# Editing a minibinder against a FixH family protein

The target is a FixH family protein from Myxococcales.

Target sequence: MASHRLPSLACTLPLAFAAALGLGCDGNGEDDAMDAGSDDGLRMCDQETRADDFAVDLSKMGERYVTTIVDAMPAEPTRGDNTWTVRLTDGSGAPVEGIAIDVKPWMPDHGHGTSVEEQVTEMGDGEYMFTPLNLHMAGYWEITLELTDAAGELDTVMFAVCVD

Starting binder, the first template: NYEYYLFQQFLRQRIDYLRKRNQQQQQQNGQPEDYTYRNGPYGGYFTEEDIEEIKPLRKILRELRKQ

The two are predicted to dock like this:
Amino acid sequence: MASHRLPSLACTLPLAFAAALGLGCDGNGEDDAMDAGSDDGLRMCDQETRADDFAVDLSKMGERYVTTIVDAMPAEPTRGDNTWTVRLTDGSGAPVEGIAIDVKPWMPDHGHGTSVEEQVTEMGDGEYMFTPLNLHMAGYWEITLELTDAAGELDTVMFAVCVD
Amino acid sequence: NYEYYLFQQFLRQRIDYLRKRNQQQQQQNGQPEDYTYRNGPYGGYFTEEDIEEIKPLRKILRELRKQ
């Protein structure tokens, strides 16, 4: 009866289909490879140590600019579409306008980014809104911002997040 | 703070609507799609009027977060 199918699944899952089966635990004799490496019982991101402690007010210093998260929708990065707003400030704390920002999401463990193209919109007062920031696969993402000023000088910061 | 979550969902949906409406407009008008949307409030999918609508909504969201 219900003694079937108890994949502590997680490992060799075809993604969504495995979630539909997620009732079972092991003991069924099937090679529930999902049992093997995902026995943490916790979400994958609970084990991730490379990610930032992401929150509004998180900031990163580049060579010339400080980049600060001033809004995030949702507040915790999610699998799927995110909208972030950052503020750029210079060494005196003044807002920096007119920066061309190229947003480059990347999953180093998988060797790919996202095919969804973000729009970056300058909102004024040194603020720039990215939407949609699509993090379509669960796991560790490096969100690199390439900041280019009017003279063509490049600065770079990176926000690391993990999404379940 | 559930009010923060509710307003966040509203604002996400509003931003998404404005973006998609304007994206459709730009496709129908034949605008180059690569030249502006990464930089600047007027070259992407949002008009100046859209930005002036969004700015005070972001202020409200930030105040709700503080509660």
């Amino acid at each position: 009866m219900a003694s079937h199918r108890l994949p502590s699944l997680a490992c060799t899952l075809p993604l969504a289909f495995a979630a539909a089966l997620g009732l079972g635990c092991d003991g069924n004799g099937e090679d529930d490879a999902m049992d093997a490496g995902s026995d943490d019982g916790l979400r994958m991101c609970d084990q991730e140590t490379r990610a930032d402690d992401f929150a509004v007010d998180l900031s990163k210093m580049g060579e010339r600019y400080v980049t600060t998260i001033v809004d995030a929708m949702p507040a915790e990065p999610t699998r799927g579409d995110n909208t972030w707003t950052v503020r750029l400030t210079d060494g005196s704390g003044a807002p920096v306008e007119g920066i061309a920002i190229d947003v480059k999401p990347w999953m180093p463990d998988h060797g790919h980014g996202t095919s969804v193209e973000e729009q970056v919109t300058e909102m004024g007062d040194g603020e720039y809104m990215f939407t949609p920031l699509n993090l379509h696969m669960a796991g560790y993402w490096e969100i690199t911002l390439e900041l280019t000023d009017a003279a063509g000088e490049l600065d770079t910061v990176m926000f690391a997040v993990c999404v379940d | 703070n559930y009010e923060y979550y509710l307003f966040q969902q509203f604002l996400r949906q509003r931003i998404d609507y404005l973006r998609k409406r304007n994206q459709q407009q730009q496709q129908q008008n034949g605008q180059p799609e690569d030249y502006t949307y990464r930089n600047g409030p007027y070259g992407g999918y949002f008009t100046e009027e859209d930005i002036e609508e969004i700015k005070p909504l972001r202020k409200i969201l930030r105040e709700l977060r503080k509660q």

All structures and binding effects described here are computed predictions, not measurements.

## Round 1

How does R38Y+G40T alter the way the binder recognises the target?

Predicted recognition worsens, so the template stays. Both original loop residues graze the target's V120. Afterwards, Y38 has no lasting partner, and T40 only brushes the target's V120 and E122. Such faint contacts explain little, though replacing a flexible glycine may strain the loop.

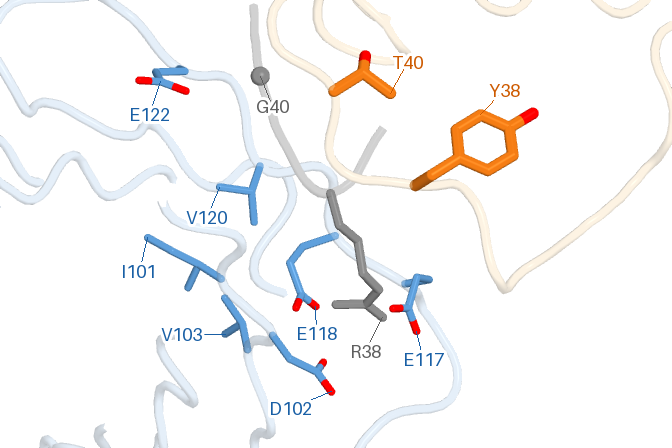
R38Y+G40T near the target's V120 and E122, with old side chains gray, new ones orange and target residues blue. In every panel, a dashed line is a polar contact in that particular model; the text follows the consensus of the predictions, so the two can differ.

## Round 2

What happens to affinity when Y4S+N39W is introduced into the binder?

Predicted affinity falls sharply, and both edits are dropped. In the template, Y4 in helix 1 skims the target's A75, while N39 in the loop rests against the target's A100. The variant cannot be placed reliably, so its contacts are unknown. Tryptophan may be too bulky here, but either edit could be responsible.

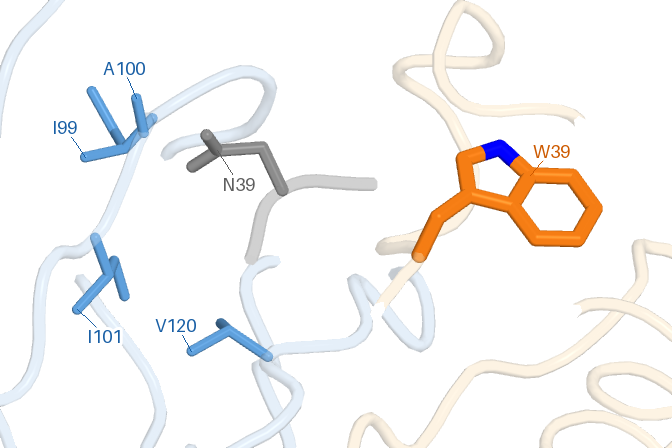
N39W near the target's I99, A100 and I101, with the variant laid onto the template's pose.

## Round 3

Would R58L be a gain or a loss for binding?

A predicted gain, and this variant becomes the template. R58, in helix 2, forms salt bridges with the target's D71 and E127 and touches its M123. Leucine gives these up and lies against D71, while the binder's K55 picks up contact with M123.

Exposed salt bridges often contribute little, because charged groups must shed water to pair up. A compact nonpolar side chain of sufficient reach may settle against these target strands at lower cost.

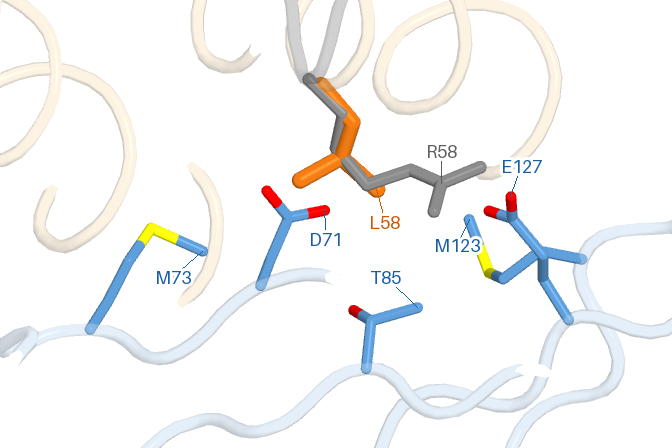
R58L among the target's D71, M73, T85, M123 and E127.

## Round 4

R12W+I15L: good idea or bad idea for binding?

Bad idea; modelled binding drops steeply, and the template is kept. In helix 1, R12 lies across the target's M73 and P74 and hydrogen-bonds to the backbone of its D81. W12 instead leans on the target's D81 and T83. L15 meets the target's M129, as I15 does. Either the move away from M73 and P74 or leucine's different branching could spoil the fit.

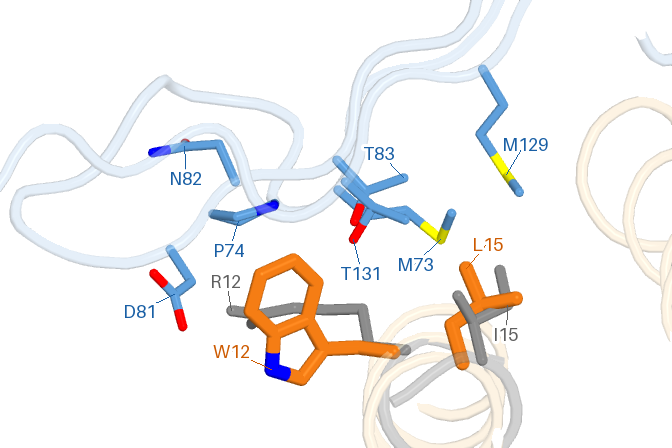
R12W+I15L beside the target's M73, P74, D81, T83 and M129.

## Round 5

If the I51V variant were built, would it beat the template at binding the target?

Probably not; they are predicted to be even, so I51 stays. This helix 2 residue spans the target's T121 and M123, whereas the shorter valine reaches only M123. The backbone of the binder's Y45 gains a hydrogen bond to the target's Q119, which may offset the lost packing.

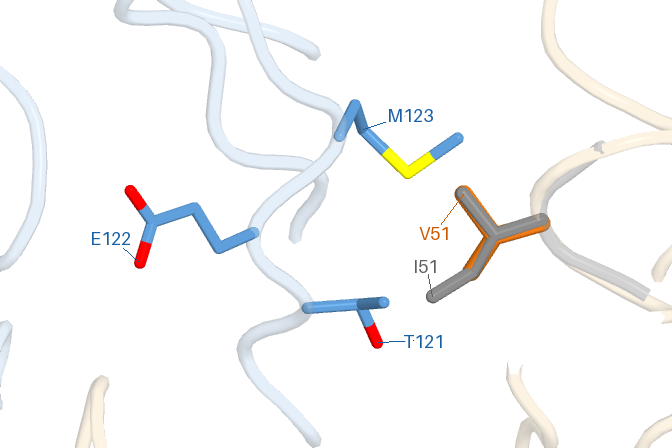
I51V next to the target's T121, E122 and M123.

## Round 6

How does D16E alter recognition of the target?

Predicted recognition is essentially unchanged, and the edit is left out. D16, in helix 1, has no consistent target partner. The longer glutamate brings its negative charge near the target's D81 without apparent cost, perhaps because water screens the repulsion.

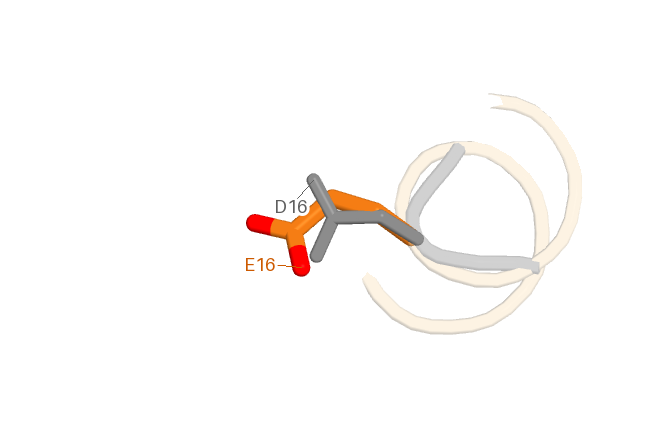
D16E, with no target residue close enough to be drawn.

## Round 7

What happens to affinity when the binder takes on R38P+L61F?

Computed affinity holds steady, and the template stands. In the loop, R38 grazes the target's E122, while P38 sits against its A100. In helix 2, F61 keeps leucine's contact with the target's M73 and adds its D71. These gains may be cancelled elsewhere, as the binder's R12 and R62 lose the target's P74 and V70, respectively.

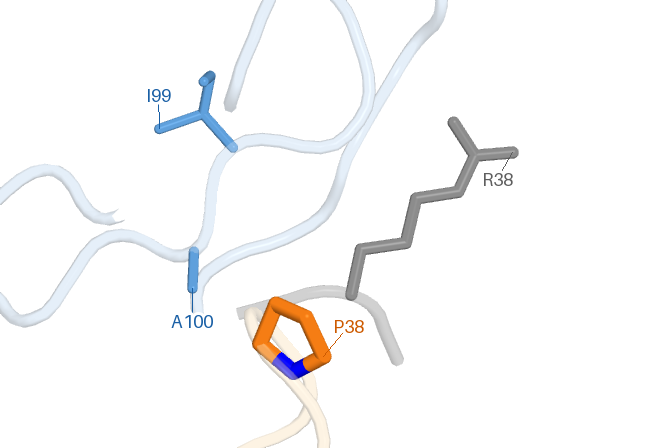
R38P near the target's I99 and A100, with the old binder laid onto the new pose.

## Round 8

Would R38S be a gain or a loss for binding?

Neither one, by prediction, so the template is unchanged. The loop trades a glancing contact with the target's E122 for an equally faint one with its V120, and the binder's R12 slips off the target's P74. Arginine at position 38 seems to contribute little.

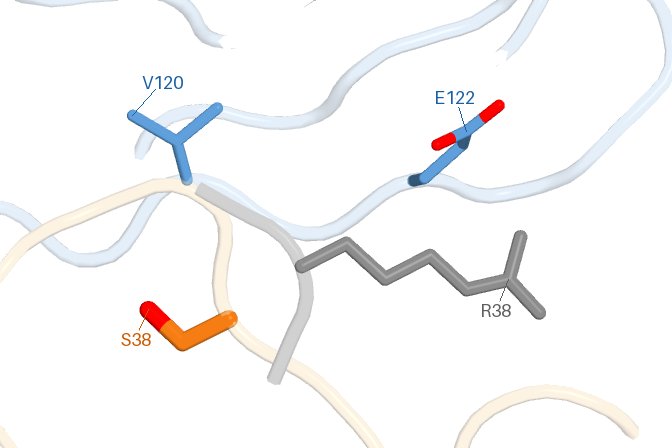
R38S near the target's V120 and E122.

## Round 9

Is R12M a good idea or a bad idea for binding?

Neither, really. Predicted binding holds steady, and R12 stays. Methionine still covers the target's M73 and P74 but loses the hydrogen bond to its D81 backbone, and the binder's I15 parts from the target's M129. This suggests that nonpolar packing matters more at position 12 than arginine's charged tip.

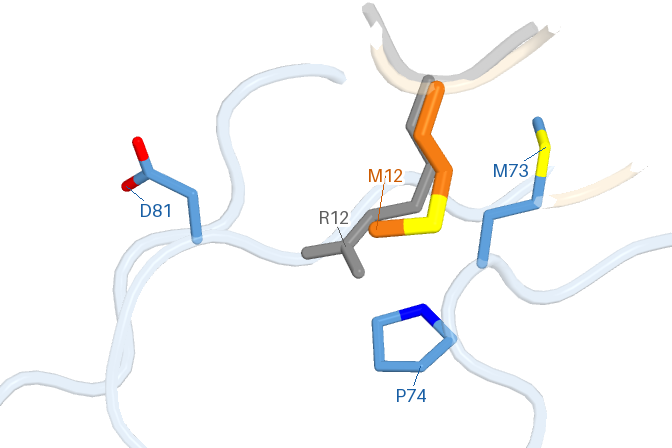
R12M with the target's M73, P74 and D81.

## Round 10

Assuming the K55E variant were built, would it bind better than the template?

Probably not; it is predicted to fall far short and is set aside. K55, in helix 2, lies along the target's M123 and hydrogen-bonds to that residue's backbone. With glutamate, no dependable bound arrangement emerges. Its carboxylate cannot donate that hydrogen bond and may also be repelled by the target's acidic E122 and E127.

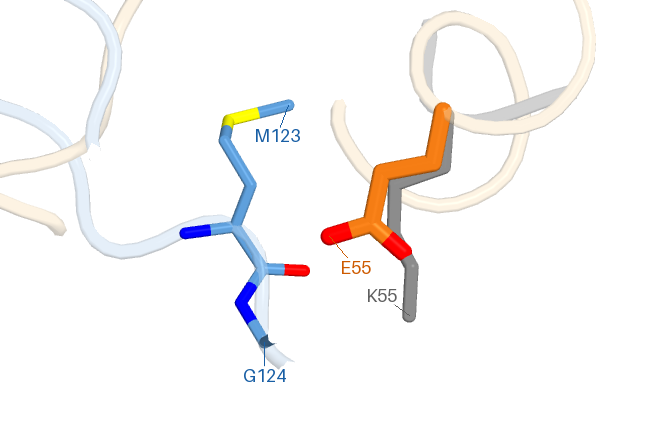
K55E by the target's M123 and G124, with the variant laid onto the template's pose.

## Round 11

How does R12W+G44S change the way the binder recognises the target?

Modelled recognition is much the same, so neither edit is kept. W12 loses arginine's hydrogen bond to the target's D81 but this time stays on its M73 and P74. In the loop, G44 only skims the target's Q119, whereas S44 hydrogen-bonds to it through the backbone and both touches and hydrogen-bonds to the target's T121.

The binder's I15, N39 and P41 also gain contacts with the target's M73, E122 and D102, respectively, for no net benefit. Tolerance of W12 here casts suspicion on I15L in round 4, though G44S could be masking a cost.

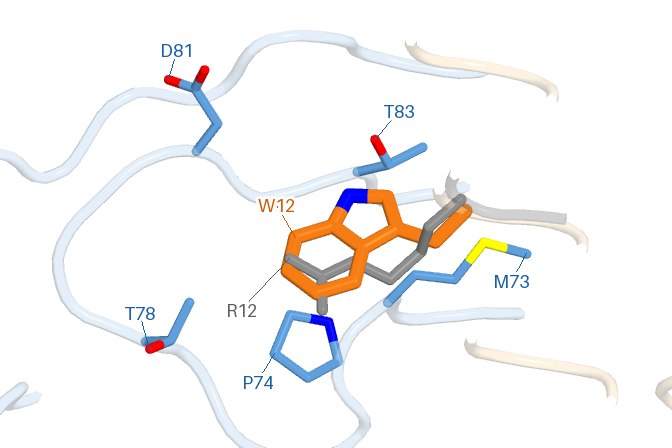
R12W among the target's M73, P74, T78, D81 and T83.

## Round 12

What happens to affinity when Q8V+Y45H is introduced?

Predicted affinity holds steady, and the template remains. In helix 1, valine preserves glutamine's contact with the target's M73. In the loop, Y45 rests on the target's Q119, which H45 hardly reaches. The binder's R12 also loses the target's P74. Neither original side chain appears essential in this template.

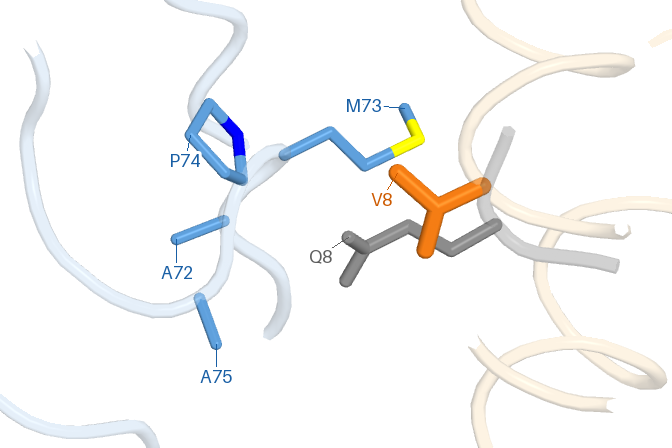
Q8V alongside the target's A72, M73, P74 and A75.

## Round 13

Would L11V+L58V be a gain or a loss for binding?

A large predicted loss, so both leucines stay. V11, in helix 1, still meets the target's M73. In helix 2, L58 sits against the target's D71, but V58 only grazes D71 and M73. A new contact between the binder's I15 and the target's T131 does not compensate. Valine is shorter than leucine and less suited to helices, which could hurt at either position.

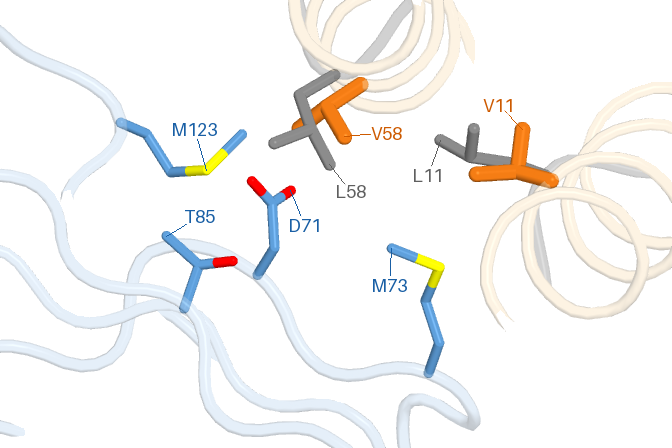
L11V+L58V near the target's D71, M73, T85 and M123.

## Round 14

R38S+F46L: good idea or bad idea for binding?

Good idea; predicted affinity rises, and both edits join R58L in the template. S38 gives up arginine's faint contact with the target's E122. F46, also in the loop, covers the target's T121, M129 and T131. L46 keeps only T131 of these and forms a backbone hydrogen bond to the target's Q119.

The binder shifts position. Its Q8 now touches the target's A75 and hydrogen-bonds to that backbone, and its R19 gains a salt bridge with the target's D81. Meanwhile, its I15, Y45 and I54 leave the target's M129, Q119 and M123, respectively. Since R38S alone is neutral in round 8, F46L is the likely driver, perhaps because a smaller side chain lets helix 1 reseat.

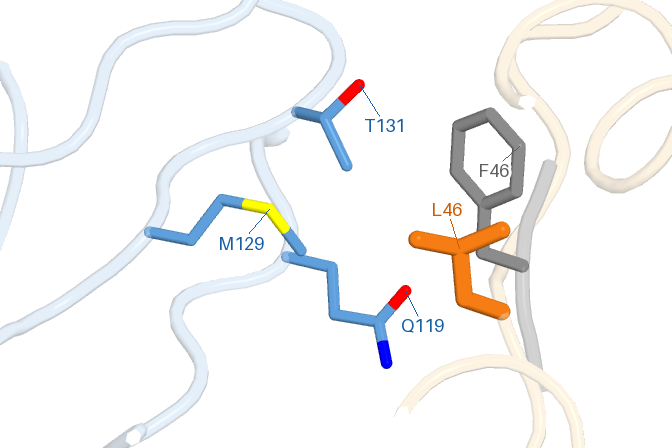
F46L by the target's Q119, M129 and T131, with the old binder laid onto the new pose.

## Round 15

If the G44Q variant were built, would it outdo the template at binding?

Probably not; it is expected to fall far short, so G44 stays. This loop glycine has no regular target partner, whereas glutamine reaches the target's T121 and the binder moves. Its I15, Y45 and L46 gain the target's M129, Q119 and T121, respectively, but its Q8 and R12 lose the target's A75 and P74. The added side chain may lever helix 1 out of place.

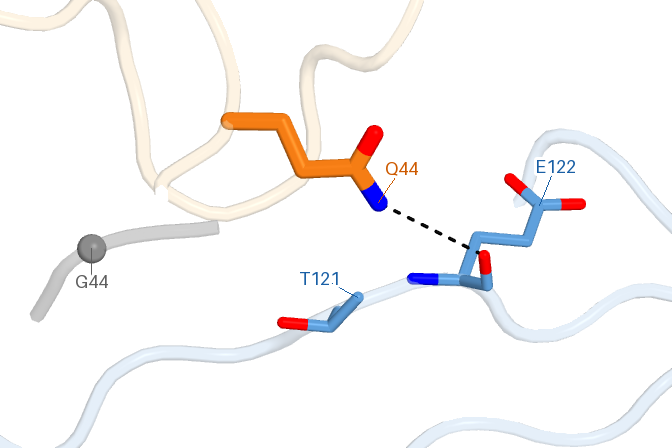
G44Q near the target's T121 and E122, with the old binder laid onto the new pose.

## Round 16

How does R12I+L46Y alter recognition of the target?

Predicted recognition worsens, and the template is retained. I12 keeps arginine's contact with the target's M73 but not its P74. Y46 keeps the target's T131 and adds its M129, but loses the hydrogen bond to its Q119.

The binder shifts again: its I54 gains the target's M123 and M129, while its Q8 leaves the target's P74 and A75. Restoring an aromatic ring may undo the seating that leucine allows, though R12I could share the blame.

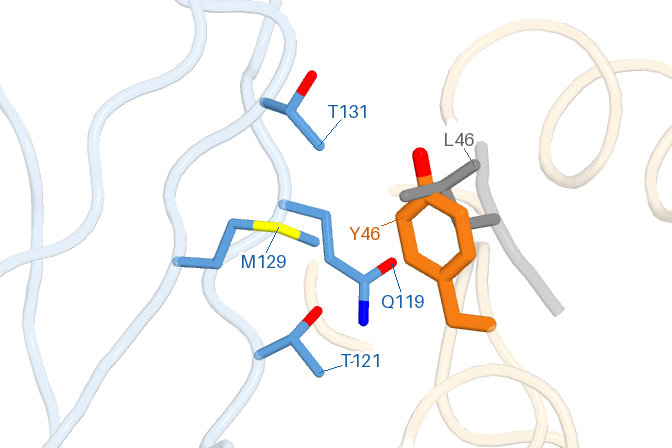
L46Y among the target's Q119, T121, M129 and T131.

## What this target wants from a binder

The best design carries R38S+F46L+R58L. Its interface is modelled with confidence, and it is predicted to bind far better than the start.

Final sequence: NYEYYLFQQFLRQRIDYLRKRNQQQQQQNGQPEDYTYSNGPYGGYLTEEDIEEIKPLLKILRELRKQ

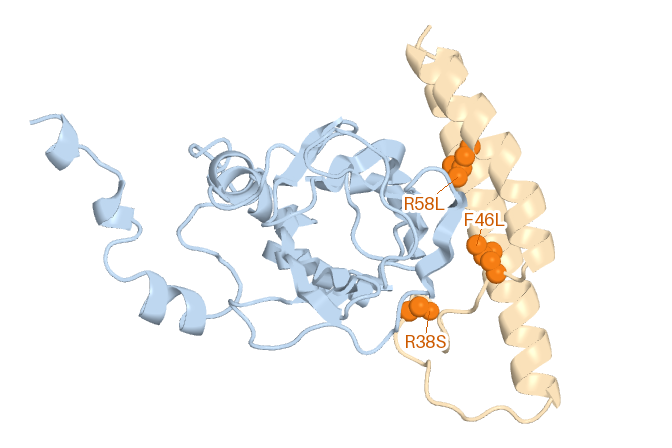
The final complex, with the target pale blue, the binder pale orange and the side chains changed from the start as orange spheres.

Along helix 1, the predictions favor covering the target's M73 to A75 stretch with the binder's Q8, L11 and R12. Position 12 seems mainly to need nonpolar reach, as methionine serves equally in an earlier template. The binder's R19 supplies a positive partner for the target's D81 and a hydrogen bond to its T131.

In the loop, the predictions favor leucine over an aromatic ring at 46, against the target's T131, and glycine over glutamine at 44. Position 38 needs no target contact.

Along helix 2, they favor isoleucine or valine at 51 and lysine at 55, both on the target's M123, and leucine at 58 against its D71. The binder's R62 pairs with the target's D71 and E127, and its R65 with the target's D57.

The predictions argue against glutamate at 55 and against the pairs L11V+L58V, R12W+I15L and Y4S+N39W, whose individual costs remain unresolved. Extra contacts alone do not improve predicted binding; side chains that let both helices sit well appear to matter more.